Mutating a nanobody against cadherin-related family member 2

The target is a cadherin domain of human cadherin-related family member 2.

Target sequence: QNTAFSTSINETLPVGSVVFSVLAVDKDMGSAGMVVYSIEKVIPSTGDSEHLFRILANGSIVLNGSLSYNNKSAFYQLELKACDLGGMYHNTFTIQCSLPVFLSISVVDQPDLDPQF

Starting nanobody, numbered sequentially along the chain: EVQLVESGGGVVQPGGSLRLSCAASGFTFSDYNMYWYRQAAGIERELIAAITNGGRPAYVDSVKGRFTISRDNSENTMYLQMNSLRAEDTGLYYCARSKAQGDSLIIPVGNVDSWGQGTLVTVSS

Structure prediction before any mutation:
């Protein structure tokens, strides 16, 4: 099943802002294991795109660098994964990871609609 | 008309338990992912738990291990079993329907198209 999410963000969005938030489905409710989120891949992979987004322990994806519709990219696709670390299942510690899901981020241009004087 | 009606709130001491219910009508309940949100005084609603249409739960860290979300599609009802309650769990608890469908292992937060009225939970000594 192809699962993809999308969102739009303004190119002037401040660094540190939350872009999108996710929550991993818990496969085993008998554990208190910690979920670890990761961004496995960013497309386009050129420039500093790999460091432009980071995902926090709570599933919030935050902007870690500036955006530019014209000078960087108008679109990004993030490959996301979540793993349940240290969960106890049938008296055995196991690590269980999601299949990747994809988030598409469109960068909205901020054109000057009026001439400056 | 989509209706979500929460019940089961009340006053409970720290360490106590409550079970919340959300009765759904006006739509095919079994097709939709569902959420529990809560709202403490002076802050925005926050997601605390989600459940897919197939019954797979998801939790934020602050409630994991203490709260259990479940659903009964034959009764069009979602539940939240809350154990080991703390003062910080005090708030208005909302049932919500997700715009997102399908049984994804990663669920978007804040993708709500319908809300219930809320049921108040107060945890105090």
């Amino acid at each position: 099943q192809n699962t993809a999410f999308s969102t739009s963000i303004n190119e002037t969005l401040p660094v540190g802002s939350v872009v999108f938030s996710v929550l991993a489905v818990d496969k085993d409710m008998g554990s208190a294991g910690m979920v670890v989120y990761s961004i496995e891949k960013v497309i386009p992979s050129t420039g500093d795109s790999e460091h432009l987004f980071r995902i926090l322990a709570n599933g919030s994806i935050v902007l870690n660098g500036s955006l530019s519709y014209n000078n960087k990219s108008a679109f990004y696709q993030l490959e996301l994964k979540a793993c349940d670390l240290g969960g106890m299942y049938h008296n055995t510690f196991t690590i269980q990871c999601s299949l990747p899901v994809f988030l598409s981020i469109s960068v909205v241009d901020q054109p000057d609609l009026d001439p400056q004087f | 008309e989509v209706q979500l009606v929460e019940s089961g709130g009340g006053v409970v001491q720290p360490g106590g338990s409550l079970r919340l219910s959300c009765a759904a009508s006006g739509f095919t309940f079994s097709d939709y992912n569902m959420y529990w949100y809560r709202q403490a005084a002076g802050i925005e609603r926050e997601l605390i738990a989600a459940i897919t249409n197939g019954g797979r739960p998801a939790y934020v860290d602050s409630v994991k291990g203490r709260f259990t979300i479940s659903r009964d599609n034959s009764e069009n009802t979602m539940y939240l079993q809350m154990n080991s309650l703390r003062a910080e769990d005090t708030g208005l608890y909302y049932c919500a329907r997700s715009k997102a469908q399908g049984d994804s292992l990663i669920i978007p937060v804040g993708n709500v198209d319908s809300w219930g009225q809320g049921t108040l939970v107060t945890v105090s000594s």

All structures and binding outcomes here are computational estimates, and none has been measured.

The first candidate carries Gly102→Asn in the binder's CDR3 loop. The starting design has no reliable placement on the target, so Gly102 has no assignable contacts. The predicted consequence for complex formation is essentially nil. The mutant cannot be placed either, and the starting design remains the incumbent, the best design so far.

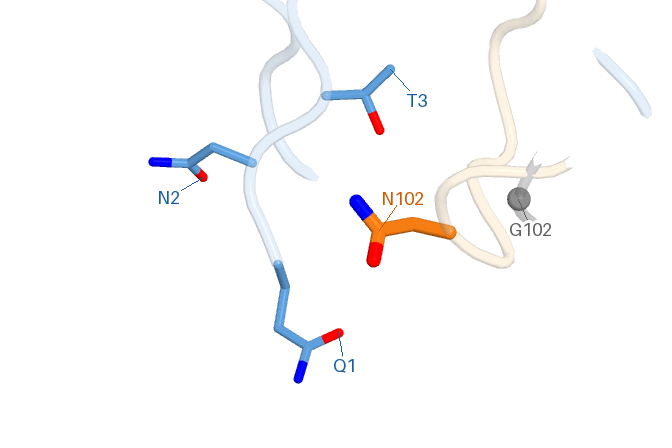
Gly102→Asn near target Gln1, Asn2 and Thr3, with the old residue in gray, the new in orange and the target's in blue. The close-ups each come from a single predicted structure, whose polar contacts are dashed; the text follows the consensus of the predictions, so the two can differ.

Ala58→Val enlarges a CDR2 residue whose partners are likewise unknown. Against the target, this candidate is predicted to be a probable regression from the incumbent. It still lacks a dependable binding mode, so no contacts explain the result, and Ala58 stays.

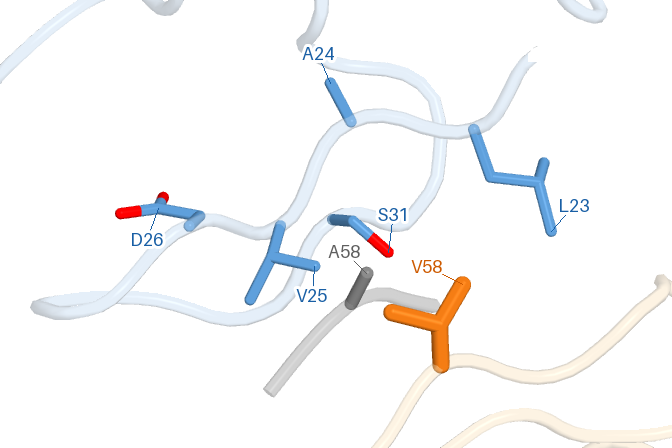
Ala58→Val with target Leu23, Ala24, Val25 and Asp26.

Pro57→Tyr + Ser104→Ile puts larger side chains into CDR2 and CDR3, replacing residues with no defined contacts. With this pair, predicted affinity probably falls. The complex remains uncertain, neither mutation can be blamed separately, and both are dropped.

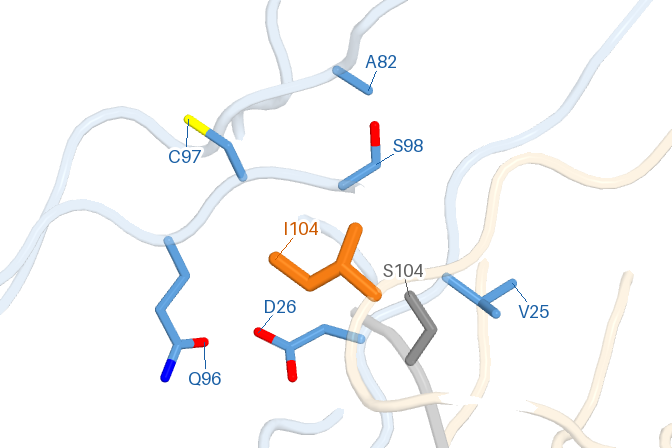
Ser104→Ile near target Val25, Ala82 and Ser98, with the old binder superimposed on the new pose.

Ala58→Gly + Lys99→Leu + Ile107→Val trims two side chains and removes a charge, again at positions without established partners. Predicted affinity improves, and this candidate becomes the incumbent. An interface can now be read. Binder Val107 makes a backbone hydrogen bond with target Leu23, a strand residue, and rests against Leu23 and Val25. Binder Gly58 grazes target Leu23, Ala24 and Val25, while binder Leu99 has no consistent partner. Losing the methyl group at position 58 may let CDR2 approach more closely, but the gain belongs to the three mutations as a set.

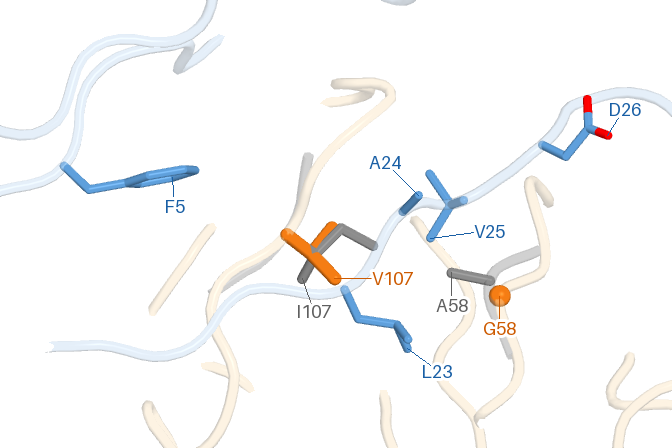
Ile107→Val and Ala58→Gly with target Phe5 and Leu23 through Asp26.

Ile106→Leu moves the branch point of a side chain lying against target Val22, Lys81, Ala82, Ser98 and Val101. In this model, the binder appears no better or worse, and the incumbent stands. Leucine gives up target Ser98 and reaches Ala24, Tyr37 and Leu80, with some contacts shifting elsewhere. This largely hydrophobic patch seems to accept either isomer.

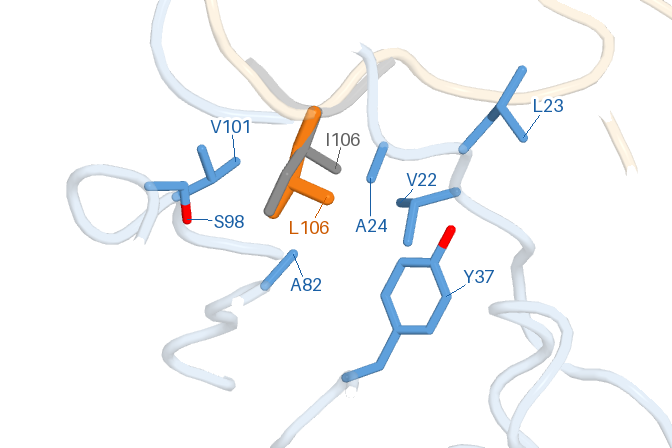
Ile106→Leu among target Val22, Ala24, Tyr37, Ala82 and Val101.

Gly58→Tyr adds an aromatic ring where glycine only brushes target Leu23, Ala24 and Val25. Following this mutation, the modelled complex is far less stable, and Gly58 is kept. The binder no longer has a credible position on the target. Glycine's light contact probably reflects a lack of room for a side chain, which also fits the earlier result with valine.

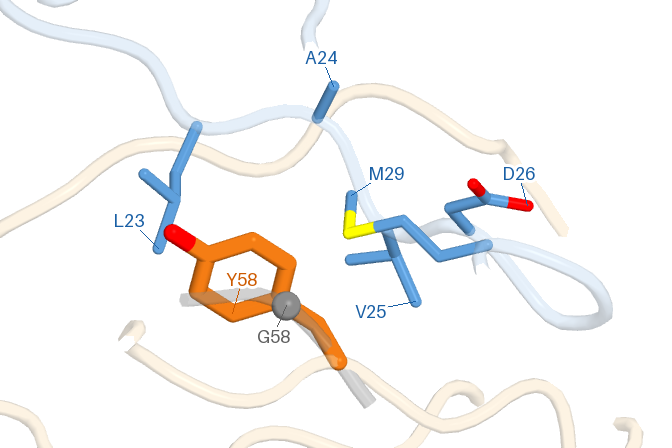
Gly58→Tyr with target Leu23 through Asp26 and Met29.

Ile106→Trp + Val109→Met enlarges two CDR3 residues. Ile106 occupies the patch around target Val22 and Val101, while Val109 pairs its backbone with target Ser21 and touches Ser21, Val22 and Leu23. The computed effect on complex formation is a loss, and the incumbent stays. No trustworthy arrangement remains. Extra bulk could push CDR3 away from the target strand, although either mutation might be responsible.

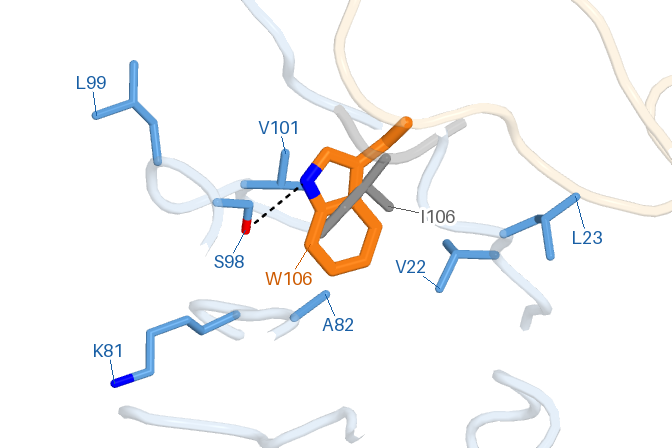
Ile106→Trp with target Val22, Lys81, Ala82, Ser98 and Val101.

Leu105→Gly + Ile106→Leu alters neighboring residues. Leu105 has a backbone hydrogen bond with target Val25 and leans on Ser98, and Ile106 sits in its hydrophobic patch. The prediction is an improvement on the incumbent, so both mutations are carried forward. Gly105 keeps the hydrogen bond without the Ser98 contact, and Leu106 meets target Val22, Ala24, Tyr37 and Val101. Because Ile106→Leu alone is neutral, the gain appears to need Gly105, by itself or together with Leu106. Glycine's backbone freedom may help the loop settle against the target.

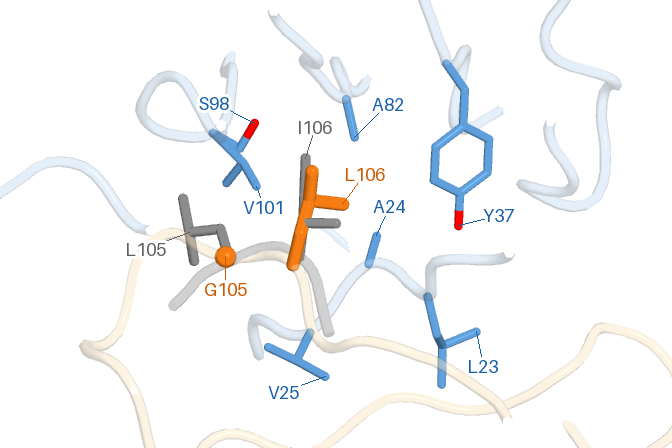
Leu105→Gly and Ile106→Leu with target Ala24, Val25, Tyr37, Ser98 and Val101.

Gly102→Ser + Val107→Ile changes a glycine that skims target Thr3 and the valine that engages target Leu23 and Val25. With these mutations, expected affinity stays about where it was, and neither is adopted. Ile107 reproduces valine's contacts, and Ser102 only brushes target Thr3 and Phe5. Contacts appear elsewhere, including binder Ala100 against target Phe5, without evident benefit. Position 102 seems peripheral, and position 107 seems to have room for an extra carbon.

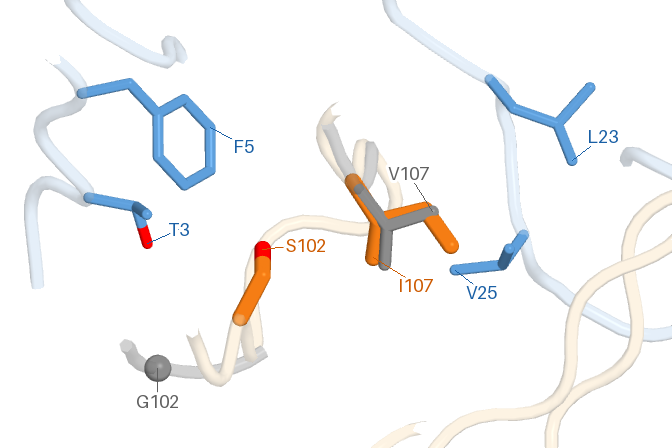
Val107→Ile and Gly102→Ser with target Thr3, Phe5, Leu23 and Val25.

Pro57→Thr + Val107→Ile combines the same CDR3 mutation with replacement of a proline whose backbone hydrogen-bonds to that of target Asp26. Predicted affinity is essentially unaltered, and the incumbent holds. Thr57 keeps this bond and adds another to the Asp26 backbone. Ile107 retains its hydrogen bond to target Leu23, but its packing is confined to Val25. Other binder residues pick up target Lys27 and Met29. The added hydrogen bonding may do little more than replace bonds to water.

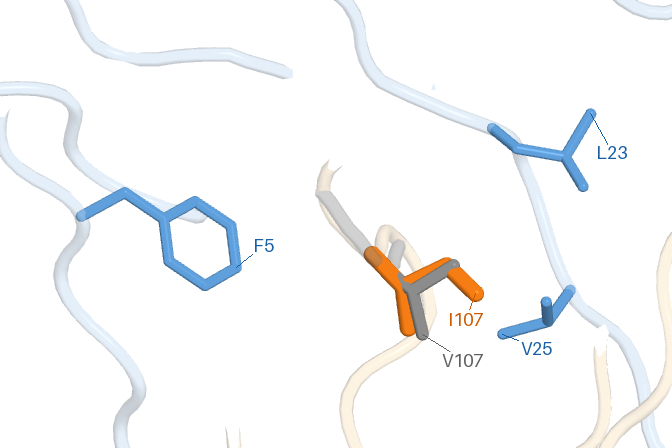
Val107→Ile with target Phe5, Leu23 and Val25.

The next candidate has Pro57→Thr alone, at the same backbone link to target Asp26. In the model, it appears to bind neither better nor worse, so proline stays. Thr57 preserves the link and touches target Met29, while binder Arg56 comes close to the similarly charged target Lys27. Repulsion might offset the new packing, or threonine may simply be too small to add much.

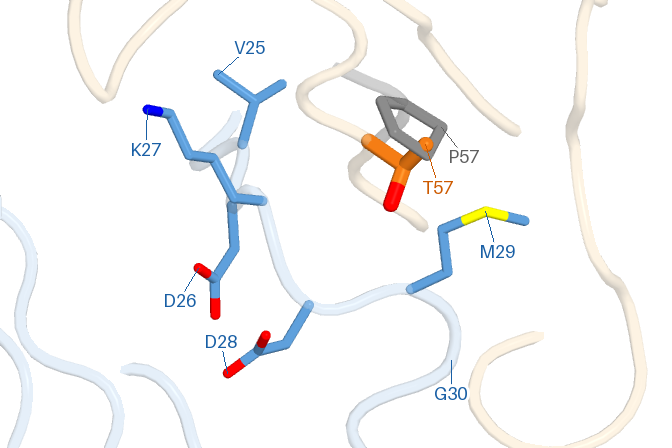
Pro57→Thr beside the target loop from Val25 to Gly30.

Pro57→Tyr places an aromatic side chain on the residue that pairs with target Asp26. Following this mutation, the complex is predicted to be more stable, and the candidate becomes the incumbent. Tyr57 maintains the backbone bond and lies against target Lys27 and Met29. Its broad ring probably covers the nonpolar parts of these long side chains better than proline or threonine can. The same mutation brings no gain in the earlier pairing with Ser104→Ile, so its value seems to depend on the rest of the binder.

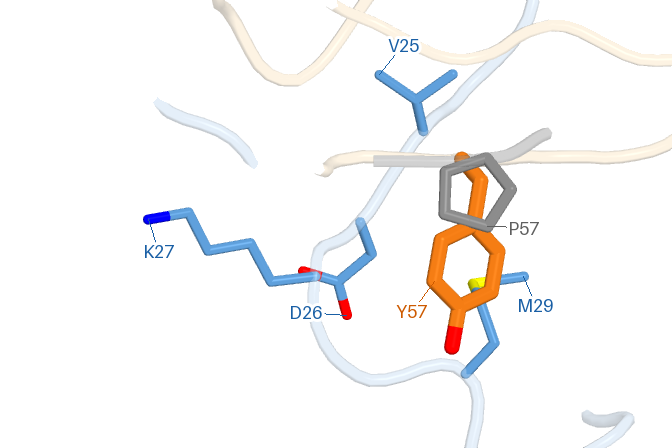
Pro57→Tyr with target Val25, Asp26, Lys27 and Met29.

Arg56→Phe + Tyr57→Arg + Gly58→Val rewrites a stretch of CDR2. Arg56 rests on target Val25 and forms a salt bridge with Asp26, Tyr57 covers target Lys27 and Met29, and Gly58 lightly touches target Leu23 through Val25 and Met29. The predicted consequence for complex formation is a large loss, and the candidate is discarded. It cannot be placed with any certainty. Plausible causes are the missing salt bridge, a positive charge beside target Lys27 and crowding at position 58, but their shares cannot be separated.

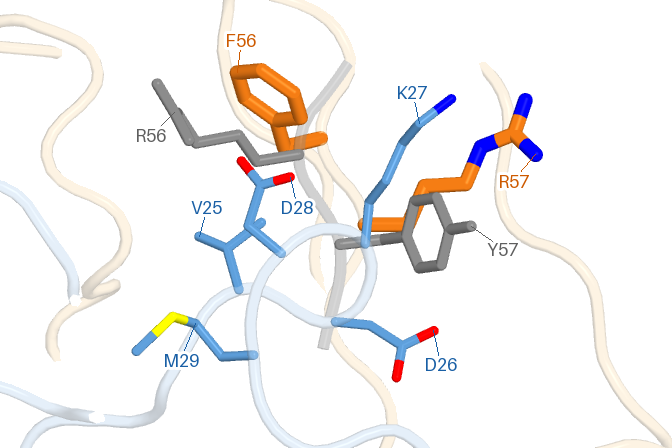
Tyr57→Arg and Arg56→Phe with target Val25 through Met29.

Leu106→Asn substitutes a polar side chain of similar size for one nestled against target Val22, Ala24, Tyr37, Leu80 and Val101. The prediction is a severe regression from the incumbent, and Leu106 is retained. The defined binding mode disappears. Asparagine would probably have to shed water to enter this patch without finding adequate hydrogen-bond partners there.

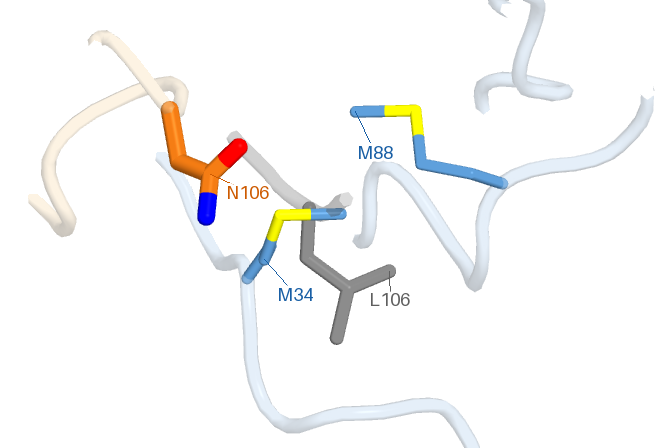
Leu106→Asn near target Met34 and Met88, with the old binder superimposed on the new pose.

The best design overall carries Pro57→Tyr + Ala58→Gly + Lys99→Leu + Leu105→Gly + Ile106→Leu + Ile107→Val. It is predicted to bind far better than the starting nanobody, with moderate confidence in the modelled interface.

Final sequence: EVQLVESGGGVVQPGGSLRLSCAASGFTFSDYNMYWYRQAAGIERELIAAITNGGRYGYVDSVKGRFTISRDNSENTMYLQMNSLRAEDTGLYYCARSLAQGDSGLVPVGNVDSWGQGTLVTVSS

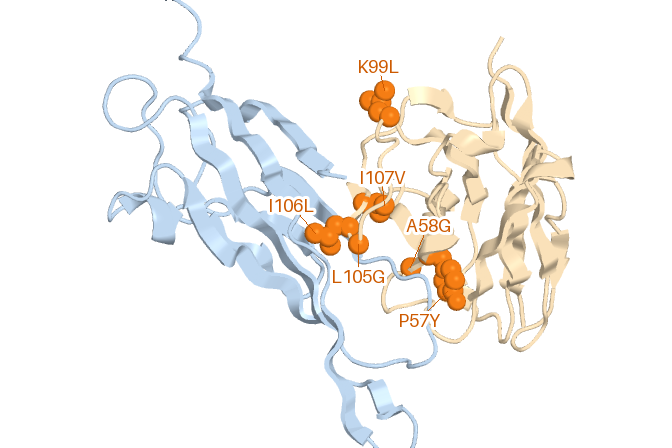
The final complex, with the target pale blue, the binder pale orange and the side chains that differ from the start as orange spheres.

The predictions favor a binder that runs its backbone along target Ser21 to Asp26, with binder positions 109, 107, 105 and 57 hydrogen-bonded to Ser21, Leu23, Val25 and Asp26, respectively. Nonpolar side chains support this pairing. Leucine or isoleucine at 106 fits the patch around target Val22 and Val101, and valine or isoleucine serves at 107. Binder Pro108 covers target Phe5 and Phe20, Val109 meets target Val22, and framework Leu47 rests on target Leu23. Glycine is favored at 105 alongside Leu106.

In CDR2, the favored arrangement has Arg56 opposite target Asp26, tyrosine at 57 across target Lys27 and Met29, and glycine at 58. The predictions argue against bulk at 58, a polar residue such as asparagine at 106, and enlarging 106 and 109 together.